Designing a minibinder for a transposon-like protein from Enhygromyxa salina

Target sequence: MADVAAHLVDEVFPEVPVRQWVCSLPWRLRYAMGYDRKLCADVLDAFIVSLRRSLRCRAKAKLGLRSVEDALFGALTFIQRADSSLRLNVHFHCLVLDGVYVRDDEGELRFHSLGAPTREEVTEVARWTHERLGRVLERHGCQRR

Starting binder, 77 residues: NGQEVQVGDLIIEVFKLNASSFKTKKKRKLFKQFLKAAKKLVSASAKLQEDPDDKKAQRANAKYMKKFEALAKKLLQ

Here is the predicted structure of the unmutated complex.
């Protein structure tokens, strides 16, 4: 009980690594993304699912978890519509905690840092996103080009 | 410490943010509030995984999602 109370006070404001991921789409899609909200949501989902998969798999491997479902992914996505008064330039920004939360033996969430992703891990997210994007574009009738 | 990768014509850039990334004391304070909101949000989400009908966790999730989004927008300005 005392350790939990002290832990909560100290961990309310820990220095938690945050990483920003920016996904820039093929330039031909920028106008469709700016005007078609359903397409935009589906493309964002393709990115977020791929990123979540990477972080959960890394956490499972590093922490010896039984299931990727045991690692809670903390992220916020933000769509930045660059408005230089002349150009529509849609980018996805994702602020991701550079780690995961996992319950300890007492049922409390504890943050575990995963460190920076390797180049291979970032490429894997990009590859998965690209693959899923292809399916999203096919469903929306945008794949001719 | 940043990275950029390209697959086809899709580009992903990744870089670390921390309190020192923000030059003003005001933004560093906002960053701390952002982290607090993130912890609360993840905790509420975990409780909803165990019991989707937990009304306290539903309210906490909705509250901290809005705070998390608002703080992120201020930090990225």

In the starting design, the binder's second strand pairs with the target strand running from V18 to S24. The binder's hairpin also meets a target helix at V122, A126 and H130, and its two helices reach target residues including L76, F78 and L95. All structures and outcomes here are computed predictions that no experiment has verified. Each variant is compared with the baseline, the best design up to that point, and mutation positions always refer to the binder.

What follows from V to T at position 14 with K to Q at position 16? V14 packs against target R19, W21 and V122, and K16 against R19. The pair is predicted to improve binding and becomes the baseline. T14 keeps valine's contacts and adds hydrogen bonds to target R19 and the Q20 backbone, while Q16 only grazes the target. A new hydroxyl and less positive charge beside R19 could both help.

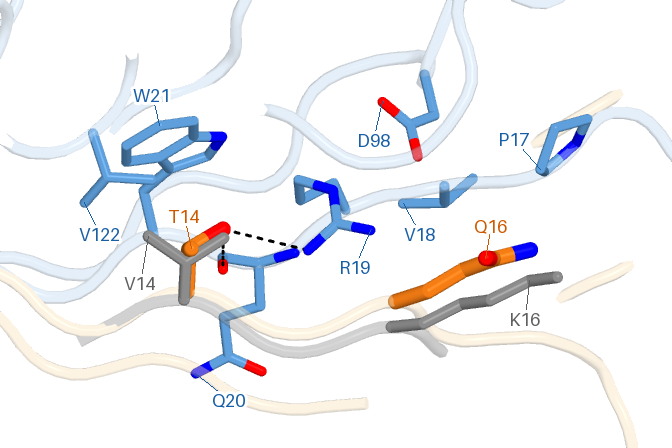
V to T at 14 and K to Q at 16 near target R19, Q20 and W21, with old side chains gray, new ones orange and target residues blue. Only one of the repeated predictions is pictured each time, with dashes for its possible hydrogen bonds; only those that persist from model to model count as bonds in the text.

What about L to M at position 10 with E to L at position 50? L10 rests on target C23, T129 and H130, and E50 forms a salt bridge with target R103. Predicted binding is about the same, so the baseline stays. M10 also reaches target L25 and A126, while L50 loses the salt bridge. The effects may be small or may cancel.

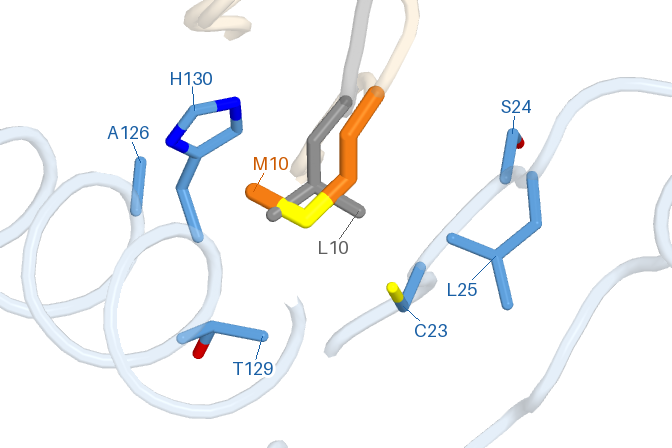
L to M at 10, with target C23, L25, A126, T129 and H130.

How does T to R at position 14 fare? T14 hydrogen-bonds to target R19 and Q20 and packs on W21 and V122. The modelled interaction gets weaker. Arginine keeps the packing but loses both hydrogen bonds, and binder Q3 loses its bond to target P117. A long, positive side chain probably sits poorly beside target R19.

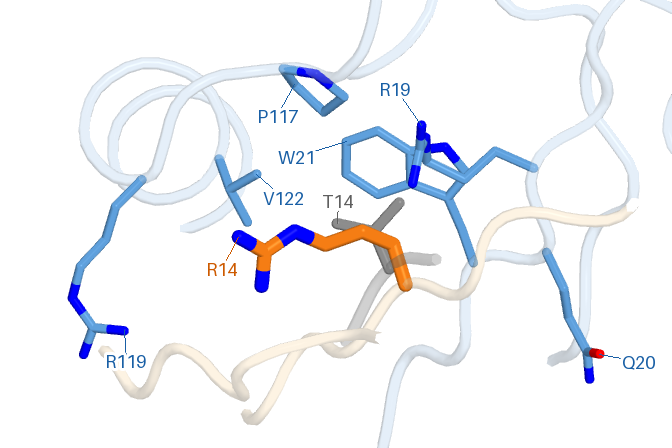
T to R at 14, with target R19, Q20, W21 and V122.

What happens with N to D at position 1, V to A at 7, F to L at 15 and L to A at 17? N1 brushes target R19, and V7 packs on target A126, R127 and H130. F15 and L17 pair with the target strand and lean on its Q20. This set is predicted to impair binding greatly, leaving no reliable placement for the binder. Shrinking three hydrophobic side chains may remove too much support, though no single mutation can be blamed.

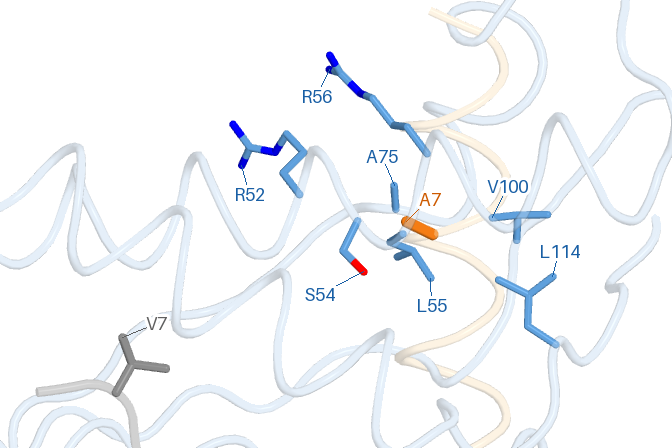
V to A at 7, with the variant laid onto the earlier pose and target R52, L55, R56 and V100 among the residues drawn.

What does Q to M at position 49 do? Q49, on the binder's first helix, makes only glancing contact with target E69. Predicted binding weakens. M49 packs on target L72, while binder E4 loses a backbone hydrogen bond to target R119. These contacts do not clearly explain the result.

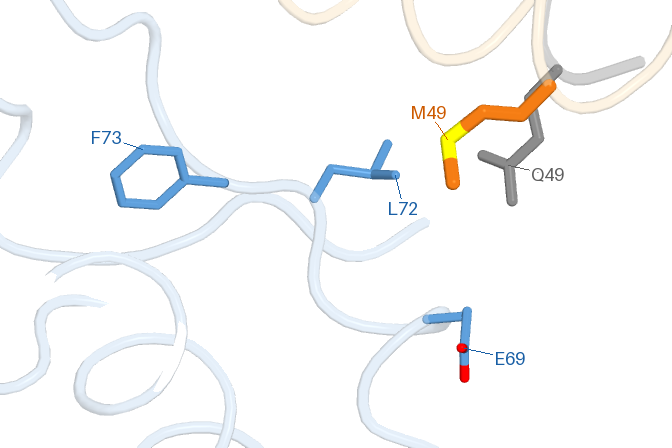
Q to M at 49, with target E69, L72 and F73.

How do L to Y at position 17 and A to W at position 72 compare with the baseline? L17 pairs with target V18 and packs on Q20, while A72 touches target F78 and L95. Together they are predicted to impair binding. Y17 keeps the backbone pairing and W72 keeps alanine's partners, but binder residues 14, 15 and 17 all lose contacts with target Q20. The extra bulk may disturb the fit along the strand.

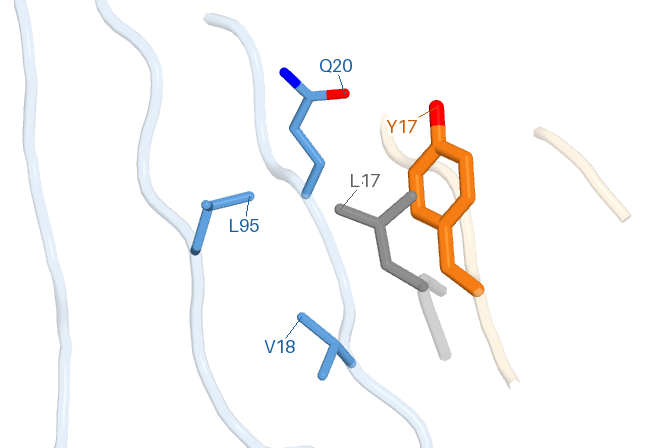
L to Y at 17, with target V18, Q20 and L95.

What comes of I to Y at position 11? I11 bonds to target S24 through its backbone. The modelled interaction is essentially unchanged, and the baseline stands. Tyrosine keeps that bond, which suggests the main chain matters more here than the side chain.

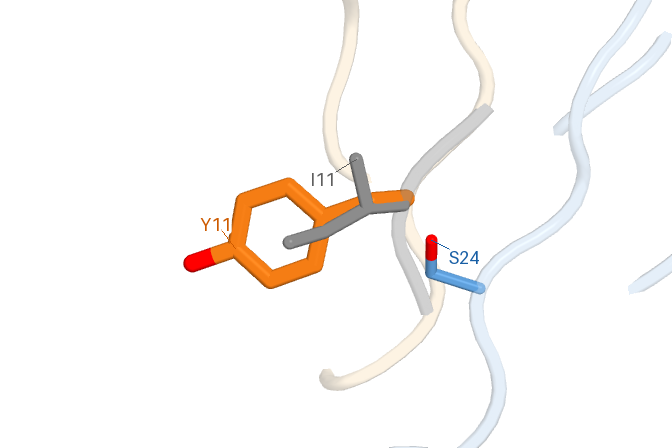
I to Y at 11, with target S24.

What is the effect of D to E at position 9 with E to D at position 69? D9 lies against target P26, and E69 against target F78. Predicted binding holds level, and neither mutation is kept. E9 still touches P26, while the shorter D69 scarcely reaches F78. Both swaps preserve charge, which may explain the tolerance.

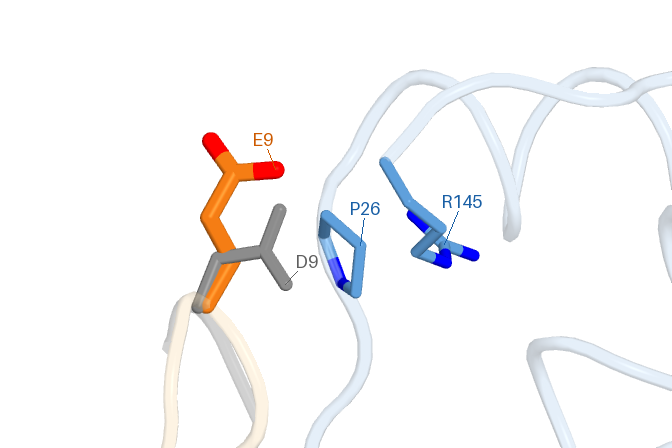
D to E at 9, with target P26 and R145.

How does the binder respond to F to Y at position 68? F68, on its second helix, packs on target T77. No real change in binding is predicted, so phenylalanine stays. Y68 packs on target A75 and hydrogen-bonds to the backbones of A75 and L95. The new bonds may only repay the cost of taking a hydroxyl out of water.

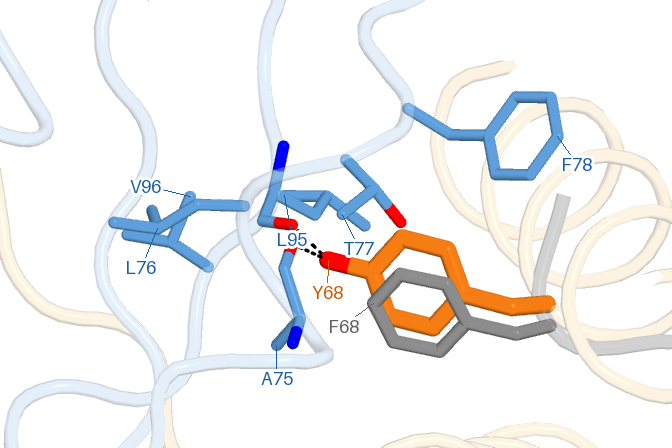
F to Y at 68, with target A75, T77 and L95.

What results from L to Q at position 10 with K to M at position 73? L10 touches target C23, T129 and H130, and K73 touches target F78. The modelled interaction is about as strong as before, and the baseline is retained. Q10 only skims the target, and M73 has no lasting contact. Neither original side chain's packing seems essential.

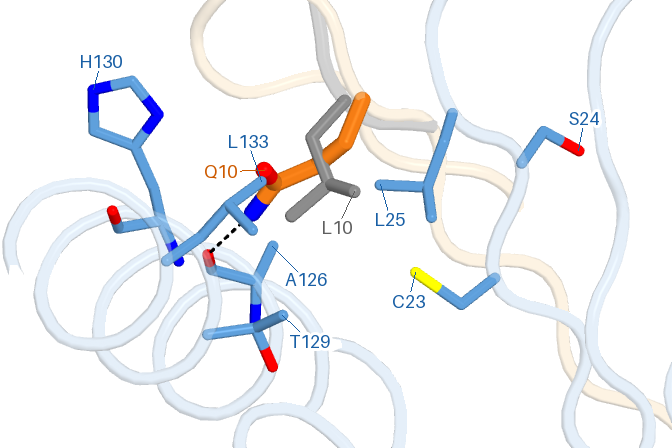
L to Q at 10, with target S24, L25, H130 and L133.

And what of L to R at position 10, replacing that same leucine against target C23, T129 and H130? The modelled interaction gets much weaker. R10 leaves those partners, packs on target L133 and comes close to target R144. Since variants with uncharged methionine or glutamine are tolerated, repulsion between the arginines is a likelier cause than lost packing alone.

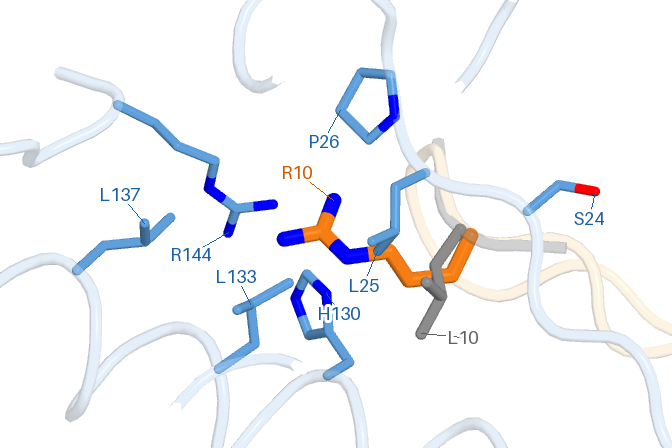
L to R at 10, with target H130, L133 and R144.

Where does F to M at position 68 lead? The baseline's ring rests on target T77. Predicted binding barely moves, and the mutation is not adopted. M68 packs on target A75 instead. With tyrosine also tolerated, this pose seems to accept several large, uncharged side chains here.

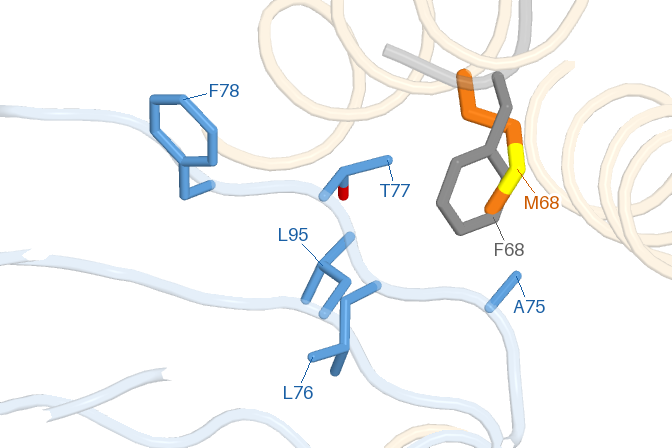
F to M at 68, with target A75, T77 and F78.

What does S to P at position 20 bring? S20 lies in a binder loop after the second strand and has no stable target contact. The mutation is predicted to improve binding and joins the baseline. Proline makes no stable contact either, but the binder shifts on the target. Binder N18 gains hydrogen bonds to the backbones of target F13 and V16, while T14 loses its bond to target R19. Proline restricts the backbone and may hold the loop in a shape that favors this placement.

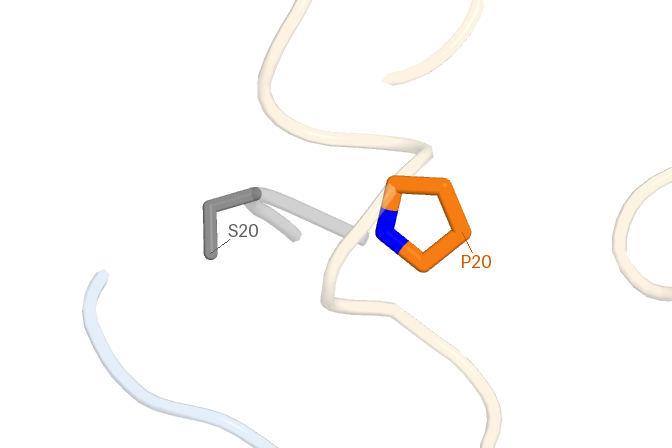
S to P at 20, with the old binder laid onto the new pose and no target residue close enough to draw.

What happens with N to Y at position 18 and K to I at position 47? N18 bonds to target F13 and V16 and packs on V18, while K47 has no persistent contact. Predicted binding falls sharply, and the binder has no dependable pose. Tyrosine cannot reproduce asparagine's compact amide bonds, a plausible cause, although position 47 may contribute.

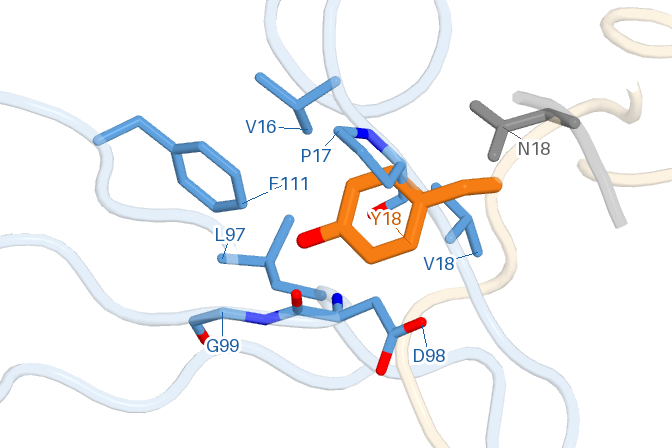
N to Y at 18, with the variant laid onto the earlier pose near target V16, P17 and V18.

How about G to D at position 8? G8 sits in the binder's hairpin turn, just brushing target H130. This is predicted to impair binding severely. D8 packs on H130 and hydrogen-bonds to it, but binder N18 loses its bonds to target F13 and V16. The turn may need glycine's backbone freedom, so a local gain could upset the fit farther along.

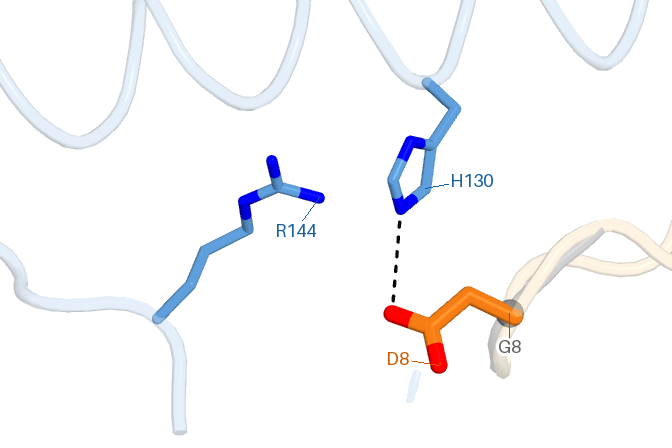
G to D at 8, with target H130 and R144.

What comes of D to G at position 9, F to Q at 15, Q to M at 49 and P to I at 52? D9 touches target P26, and F15 pairs with and packs on target Q20. Q49 now lies loosely by target R37, C40, A41 and I79, while P52 packs on target Y35 and bonds to R81 through its backbone. The modelled interaction gets stronger, and all four are kept. G9 makes little contact, and Q15 retains only the backbone pairing. M49 packs on target C40, A41 and L44, and I52 extends proline's contacts to target G34 and L88. Binder R28 gains a salt bridge with target E15, and binder D53 a hydrogen bond to target Y35. Added hydrophobic packing may explain the gain, though no mutation is isolated. M49, unfavorable earlier, faces a different surface in the shifted pose.

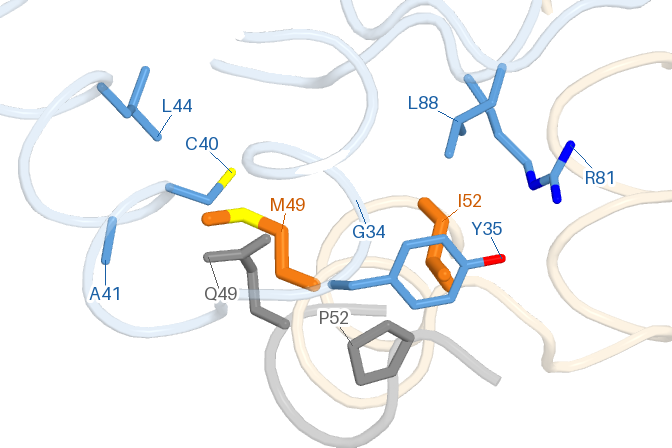
P to I at 52 and Q to M at 49, with target G34, Y35, C40, A41, L44, R81 and L88.

This variant is the best overall, predicted to bind far better than the start and with a confidently modelled interface. It carries G9, T14, Q15, Q16, P20, M49 and I52.

Final binder: NGQEVQVGGLIIETQQLNAPSFKTKKKRKLFKQFLKAAKKLVSASAKLMEDIDDKKAQRANAKYMKKFEALAKKLLQ

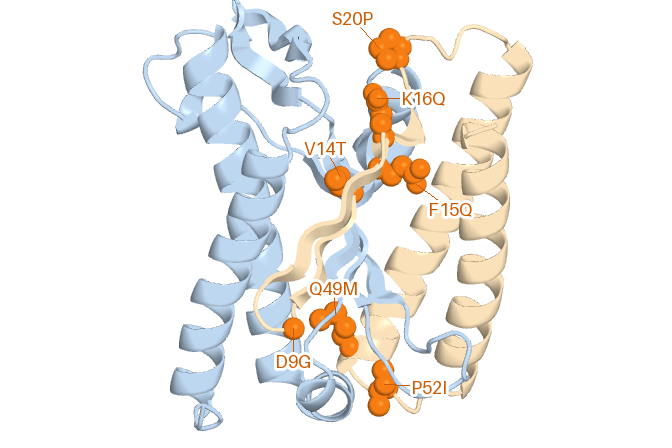
The final complex, with the target pale blue, the binder pale orange and side chains that differ from the start as orange spheres.

The predictions favor a binder whose residues 11, 13, 15 and 17 pair backbones with the target strand from V18 to S24. Hydrophobic V5, V7, L10 and I12 cover the neighboring target helix and strand. Position 14 suits a small hydrogen-bonding residue, and position 18 appears to suit asparagine, which reaches the target backbone at F13 and V16. Glycine at 8 and proline at 20 are favored, probably for loop shape. In the final pose, binder L41, V42, M65 and F68 pack around target F78, while hydrophobic residues at 49 and 52 cover the patches around target L44 and Y35.

The predictions argue against arginine at 10 or 14, where target arginines lie close, and against aspartate at 8. More tentatively, they disfavor tyrosine at 18, enlarging 17 and 72 together, and trimming several hydrophobic hairpin residues at once. A new contact alone is no guarantee of better predicted binding, and a side chain's value can depend on the pose.